A binder for the pyruvate synthase subunit PorD had to cover a chemically mixed surface. The site combined exposed methionine, phenylalanine and proline side chains with acidic residues and accessible backbone groups. Burying the nonpolar parts would release ordered water, but any polar group buried beside them would need a new partner.

Target sequence: MAFNGGVVSEPGSTRRNKTGSWRTFKPILDKEKCNDCDNCIMFCPEGVINKEHDINYDFCKGCGICAEECPVEAIKMIRE

Starting binder, a 70-residue minibinder: SRHMLDAYVARVLRRYADRIRRGSKEDLFDITMDLHARLDEIRQQFPEARELILKHWPDFVAVAKAKQAQ

Modelled complex:
């Protein structure tokens, strides 16, 4: 059994069908809900959210920390 | 080496966490932005640092959140 995020096809594998379409999520920030607390800017490990609350998707890893730390739930993780 | 880079990244994050502990709540954002600028430099010079930063990041976040709650 590989646990490094690798592909498993032995008996007991998850039969690829549950991992089929989408493996990566991206944050969508609703500026109308935002209360300007800046938690997402501070806590992004890649530093990809600017002071205008725009997200640089070229470097975003989809970790979800920004959504978890948003106190007003202005950030939702959407399958891309 | 990767071990030395890991120790370096951990030391940088600890230094900024210590600045947060010693500073006021009002300094939290500026100290964190200084850290992000430093991490941008590190990622540019050592692309493999990205995973190492992510590994140590929860410890930094815990310090920042504790300050935020004061």
């Amino acid at each position: 059994m590989a646990f490094n995020g690798g592909v498993v096809s032995e008996p007991g594998s998850t039969r690829r069908n549950k991992t089929g379409s989408w493996r990566t999520f991206k944050p969508i920030l609703d500026k109308e809900k935002c209360n300007d607390c800046d938690n997402c800017i501070m806590f992004c490990p890649e530093g990809v959210i600017n002071k205008e609350h725009d997200i640089n998707y070229d470097f975003c890893k989809g970790c979800g920390i920004c959504a978890e730390e948003c106190p007003v739930e202005a950030i939702k993780m959407i399958r891309e | 080496s990767r071990h030395m880079l890991d120790a370096y990244v951990a030391r940088v994050l600890r230094r900024y966490a210590d600045r947060i502990r010693r500073g006021s709540k009002e300094d939290l954002f500026d100290i964190t932005m200084d850290l992000h600028a430093r991490l941008d430099e590190i990622r540019q010079q050592f692309p493999e640092a990205r995973e190492l930063i992510l590994k140590h990041w929860p410890d930094f976040v815990a310090v920042a959140k504790a300050k935020q709650a004061q």

All structures and binding outcomes described here came from computational prediction, and none was measured in an assay. In the starting model, the binder's second helix lay along the target's Ile41 and Met42 and reached Glu46. Its third helix covered the target's Phe43 and Pro45, with polar contacts to Asn39, Glu46 and Glu69. Each step mutated the current lead and was compared with it.

The first step was F29Y+H36Q. The binder's Phe29 had rested against the target's Asp38, Ile41, Met42 and Lys51, while His36 hydrogen-bonded to the backbone of Ile41 and Met42. The pair gave a predicted loss. Tyr29 kept only Asp38 and Met42, Gln36 bonded to the backbone of Met42 and Cys44, and the binder's Leu28 left Met42. Thinner packing may have been responsible, though neither mutation could be blamed alone.

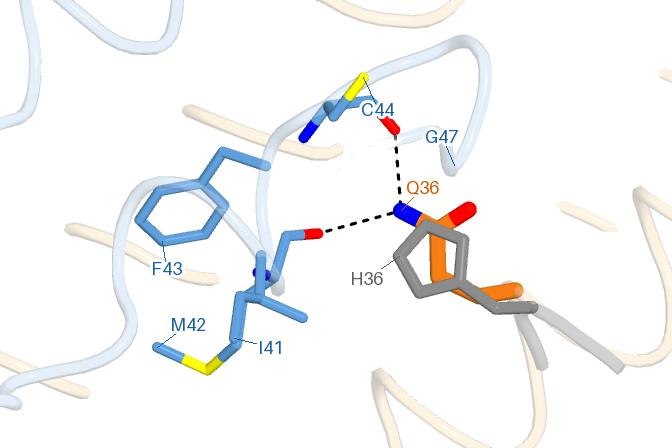
H36Q beside target Ile41, Met42 and Cys44, with the old side chain gray, the new one orange and target residues blue. In every panel, a dashed line is a polar contact in that particular model; only those that persist from model to model count as bonds in the text.

K65L replaced a third-helix lysine that lay against the target's Phe43 and formed a salt bridge with Glu69. The variant was expected to be a weaker binder. Leu65 still covered Phe43 but lost Glu69, suggesting that lysine was useful for its charge as well as its hydrocarbon stem.

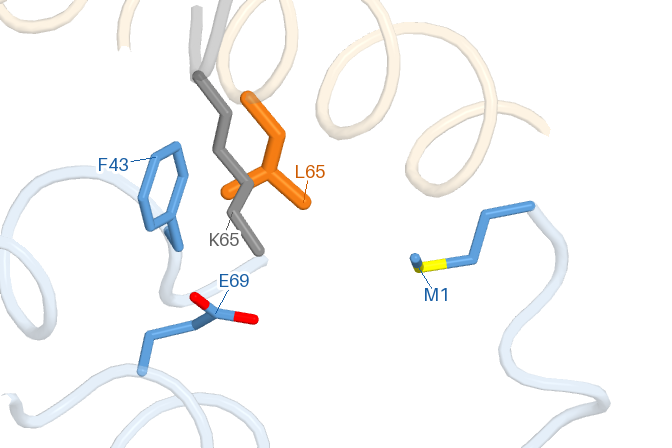
K65L with target Phe43 and Glu69.

T32R+R43H changed two second-helix residues. Thr32 had touched the target's Met42, and Arg43 had leaned on Glu46 while hydrogen-bonding to the backbone of Pro45 and Glu46. A large predicted loss followed, and the complex could not be modelled reliably. Arginine may have crowded Met42, or histidine may have fallen short of the Glu46 loop.

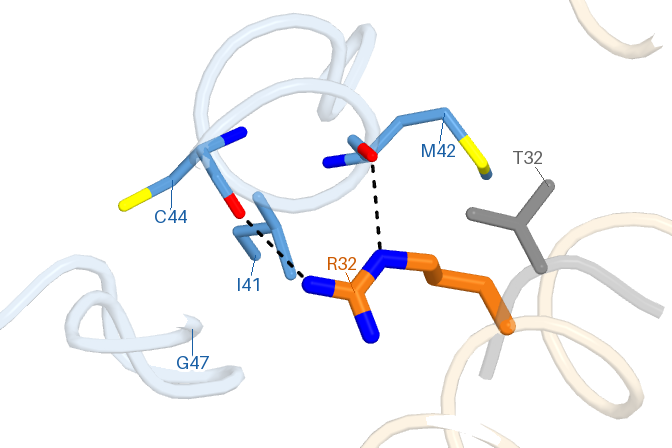
T32R with target Ile41, Met42 and Cys44.

In H36L+Q68L, leucines replaced the binder's His36, with its bonds to the target backbone, and Gln68, which hydrogen-bonded to the target's Asn39. This design ranked far worse. Leu36 settled against Pro45 and Leu68 against Phe43, but these nonpolar contacts apparently could not repay the lost hydrogen bonds.

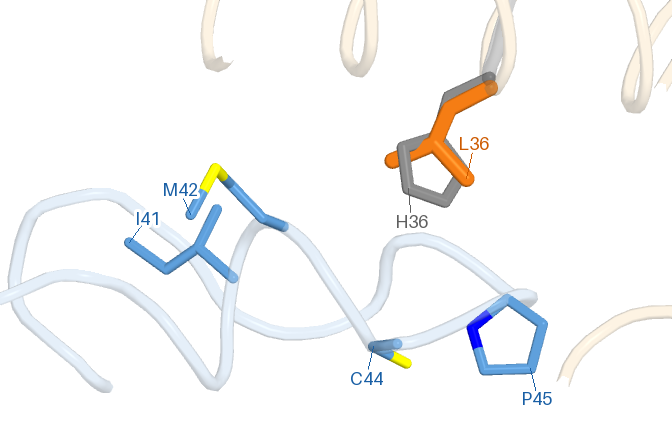
H36L near target Ile41, Met42 and Pro45, with the old binder superimposed on the new pose.

R50K+I53L+L54I made conservative exchanges in the third helix. Arg50 had paired with the target's Glu46 and lain against Phe59, Leu54 had covered Pro45, and Ile53 had only grazed that proline. The variant was predicted to bind more weakly. Lys50 lost both partners and approached the target's Lys61, a like charge. Ile54 left Pro45 for a faint contact with Glu46, while Leu53 remained peripheral. Matching charge or hydrophobicity seemed insufficient when the shapes differed.

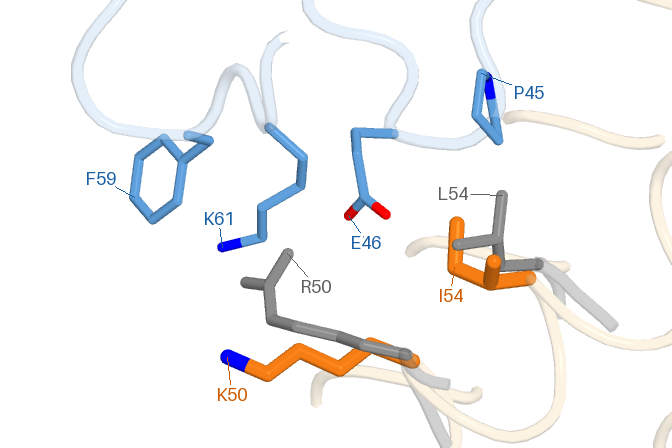
R50K and L54I with target Pro45, Glu46, Phe59 and Lys61.

The next step, L28P+H36R, altered the binder's Leu28, which sat on the target's Met42, and the backbone-binding His36. It was far inferior by the score. Arg36 bonded to the backbone of Ile41, Met42 and Cys44 and touched Gly47, and Arg43 gained a salt bridge to Glu46. However, Pro28 scarcely reached Met42, and Arg50 neared the target's Lys61. Contacts from Phe29 to Asp38, Met33 to Ile41 and Gln68 to Asn39 also disappeared. Helix distortion by proline or the length of arginine could have shifted the fit.

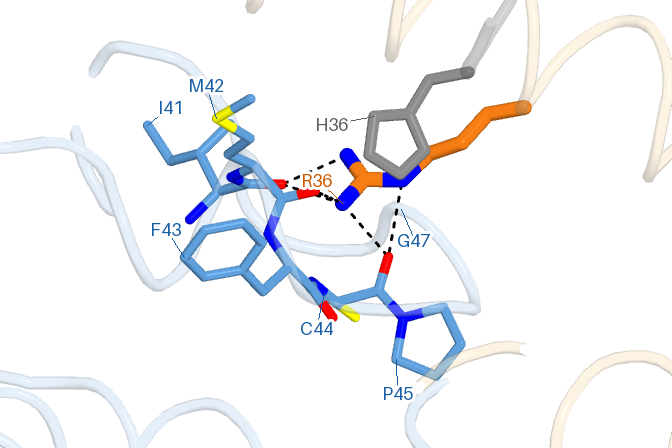
H36R with target Ile41, Met42, Cys44 and Gly47.

H36Y exchanged only the histidine that bonded to the backbone of the target's Ile41 and Met42. Predicted binding fell sharply, and no dependable arrangement of the chains emerged. The larger, rigid phenol ring probably could not fit while offering a donor to the same backbone groups.

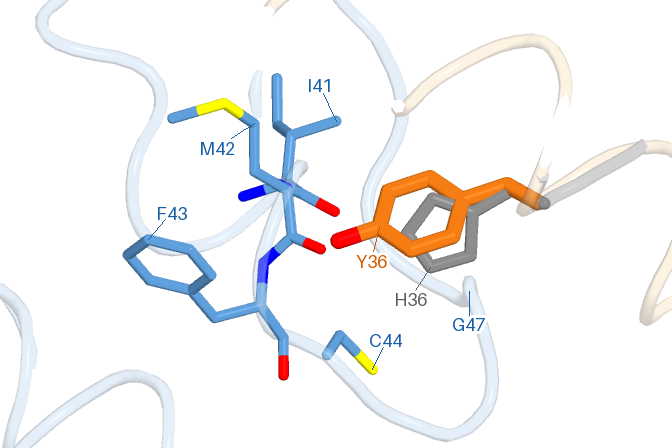
H36Y near target Ile41, Met42 and Cys44, with the variant superimposed on the earlier pose.

F29D+L54M replaced the binder's Phe29, spread across the target surface around Met42, and Leu54, which lay on Pro45. The result ranked worse. Met54 retained Pro45 and Gln68 gained contact with Phe43, but Asp29 hardly met Met42, and the binder's Met33 lost it too. Trading a broad ring for a short carboxylate near the target's Asp38 was a plausible cause.

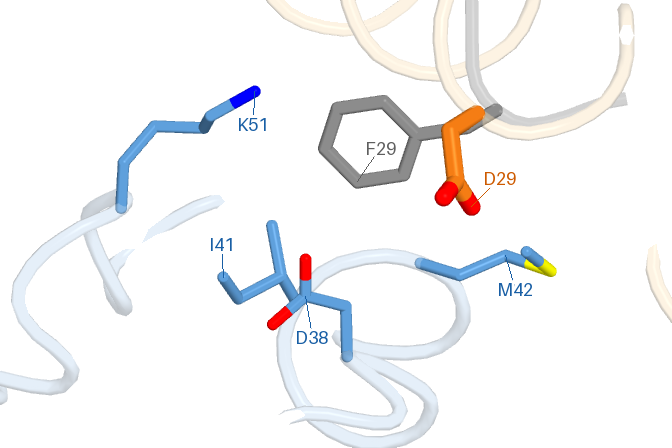
F29D with target Asp38, Ile41, Met42 and Lys51.

M33L shortened a second-helix side chain that contacted the target's Ile41 and Met42. The outcome was a predicted loss. Leu33 touched Lys51 instead, and the binder's Arg50 drew near the target's Lys61. Methionine's flexible, unbranched chain probably reached a surface that leucine could not.

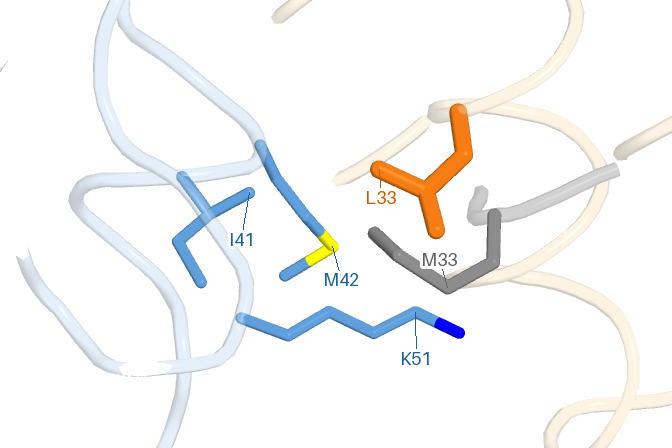
M33L with target Ile41, Met42 and Lys51.

F29Y+T32E+Q68E changed the binder's Phe29 and Thr32, both on the target's Met42, along with Gln68, the partner of Asn39. The variant was expected to be a much weaker binder, and its placement was uncertain. The added carboxylates may have been repelled by this acidic site or costly to bury beside Met42.

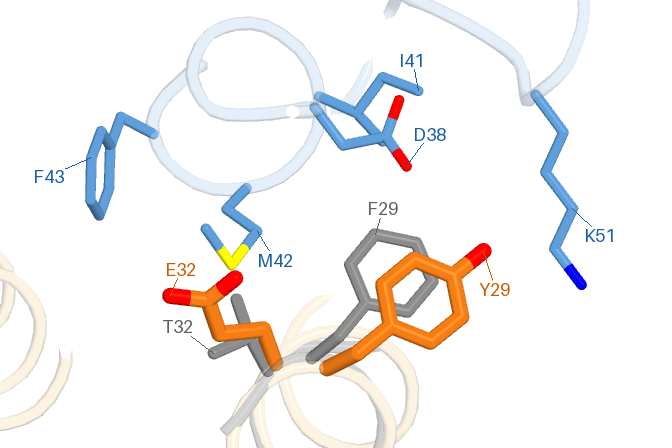
F29Y and T32E near target Asp38, Met42 and Lys51, with the variant superimposed on the earlier pose.

Next came D40I+V61A+Q68D. The binder's Asp40 had merely brushed the target's Glu46, Val61 had touched Phe43, and Gln68 had bonded to Asn39. The combination ranked far worse and yielded no trustworthy complex. Alanine would cover less of Phe43 and aspartate might not reach Asn39, but the effects could not be separated.

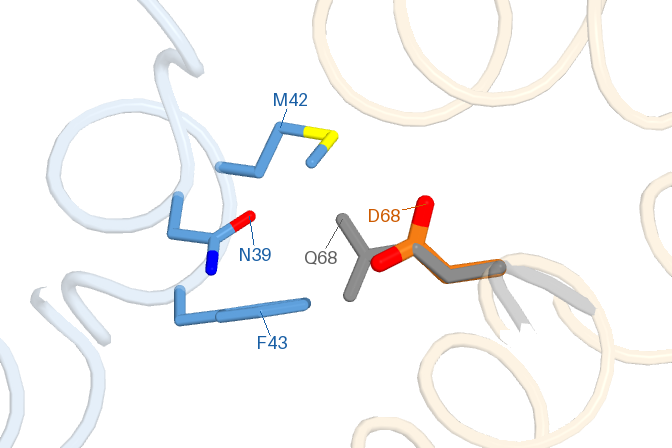
Q68D near target Asn39 and Phe43, with the variant superimposed on the earlier pose.

T32V exchanged a hydroxyl for a methyl group where the binder's Thr32 met the target's Met42. This variant was predicted to bind more tightly and became the current lead. Val32 kept the same contact. Because valine and threonine have nearly the same shape, the gain probably came from presenting a wholly nonpolar surface to methionine.

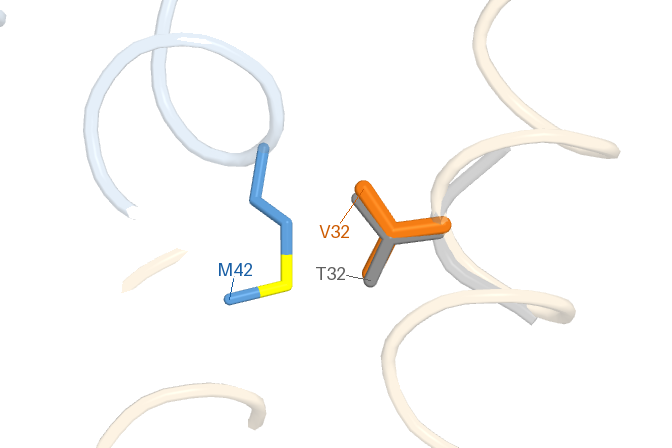
T32V with target Met42.

F29L+R43W+Q68G was built on the Val32 design. There Phe29 touched the target's Asp38 and Met42, Arg43 held the backbone of Pro45 and Glu46, and Gln68 bonded to Asn39. The predicted loss was large, with no credible docking. Reduced packing, missing hydrogen bonds and glycine's poor helix propensity could each have contributed.

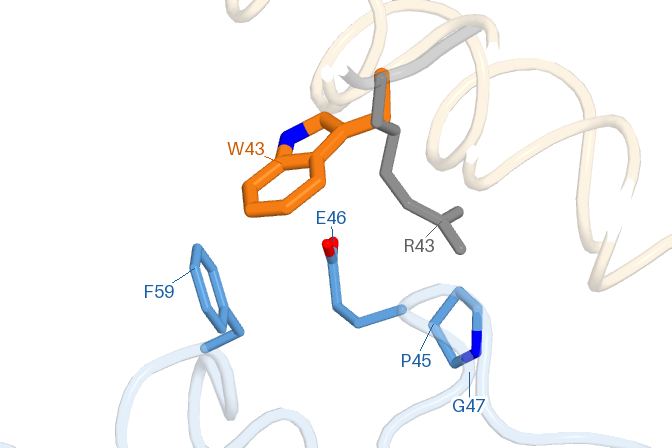
R43W near target Pro45, Glu46 and Phe59, with the variant superimposed on the earlier pose.

H36Q+V61R changed the histidine bonded to the target's Ile41 and Met42 backbone and the valine resting on Phe43. The pair was superior by the score and was carried forward with Val32. Gln36 bonded to the backbone of Met42 and Cys44. Arg61 kept Phe43, extended to the target's Ile65, and formed salt bridges with its Glu68 and Glu69. A backbone bond to Glu46 also passed from the binder's Arg43 to Arg50. The salt bridges offered an attractive explanation, although neither mutation was tested alone.

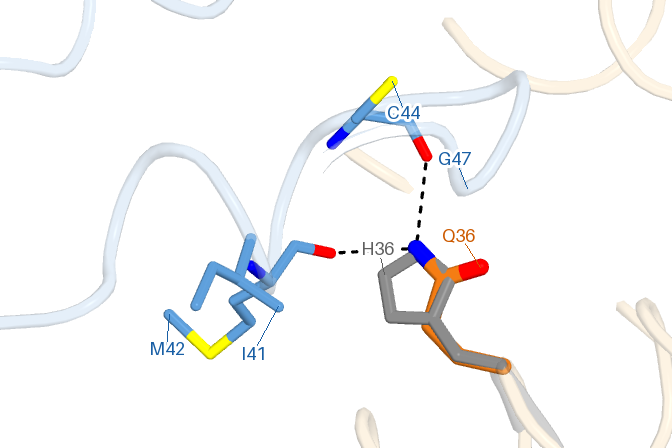
H36Q near target Ile41, Met42 and Cys44, with the old binder superimposed on the new pose.

L28F+F29Y+P58E followed. In the current lead, Leu28 only skimmed the target's Met42, Phe29 lay on Asp38 and Met42, and Pro58 had no consistent partner. The step brought a predicted gain, and all its mutations were kept. Phe28 now rested on Met42, Tyr29 added a hydrogen bond to Asp38 while preserving its packing, and Glu58 lightly touched the target's Ile65. Removing proline may also have steadied the third helix. Since F29Y had appeared in losing combinations, any benefit from it may have depended on its neighbors.

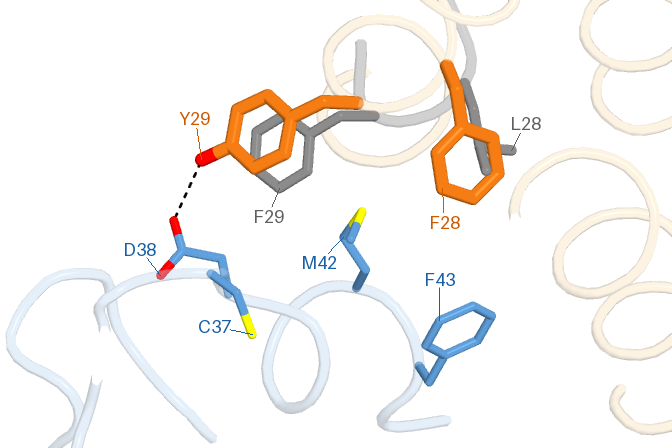
F29Y and L28F with target Asp38 and Met42.

R50Y+W57Y+E58D altered the third helix. Arg50 had engaged the charge and backbone of the target's Glu46 and touched Phe59. Trp57 had bonded to the Phe43 backbone while covering Phe43, Cys44 and Pro45, and Glu58 had grazed Ile65. The variant was predicted to bind much more weakly. Tyr50 lay against Glu46 and Lys61 without a salt bridge, Tyr57 kept the hydrogen bond but lost Cys44, and Asp58 found no stable partner. The binder's Tyr29 also lost packing on Asp38, and Met33 and Gln36 lost contacts with Ile41. The missing charge and smaller ring may together have loosened the whole interface.

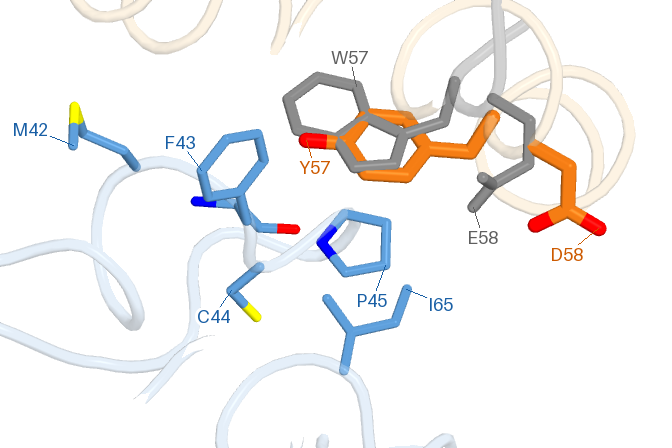
W57Y and E58D with target Phe43, Cys44, Pro45 and Ile65.

The best design overall therefore carried L28F+F29Y+T32V+H36Q+P58E+V61R. It ranked far better than the start, and its interface was predicted with confidence.

Final sequence: SRHMLDAYVARVLRRYADRIRRGSKEDFYDIVMDLQARLDEIRQQFPEARELILKHWEDFRAVAKAKQAQ

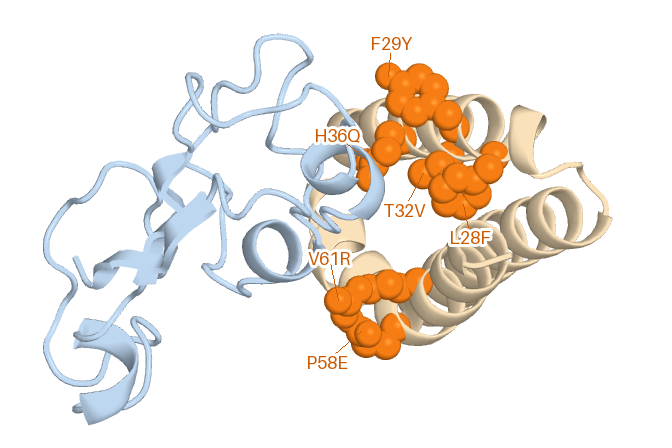
The final complex, with the target pale blue, the binder pale orange and side chains that differ from the start as orange spheres.

The predictions favored nonpolar cover for the target's Ile41 and Met42, supplied by the binder's Phe28, Tyr29, Val32 and Met33, with the tyrosine hydroxyl reaching Asp38. Single mutations supported valine over threonine at position 32 and methionine over leucine at 33. Position 36 suited a moderately sized hydrogen-bond donor, glutamine or histidine, facing the target backbone from Ile41 to Cys44. The binder's Leu54, Trp57 and Ala64 covered the target's Phe43 to Pro45 stretch, and Gln68 bonded to Asn39.

Around this core, the models favored long, positive side chains. The binder's Arg43 and Arg50 engaged the target's Glu46 loop, while Arg61 and Lys65 laid their stems on Phe43 and their charges against nearby glutamates. The predictions disfavored tyrosine at binder position 36 and leucine at 65. On less certain evidence from combined mutations, they also argued against acids at 29, 32 or 68, proline at 28, leucine or arginine at 36, and replacing Arg43, Arg50 or Trp57.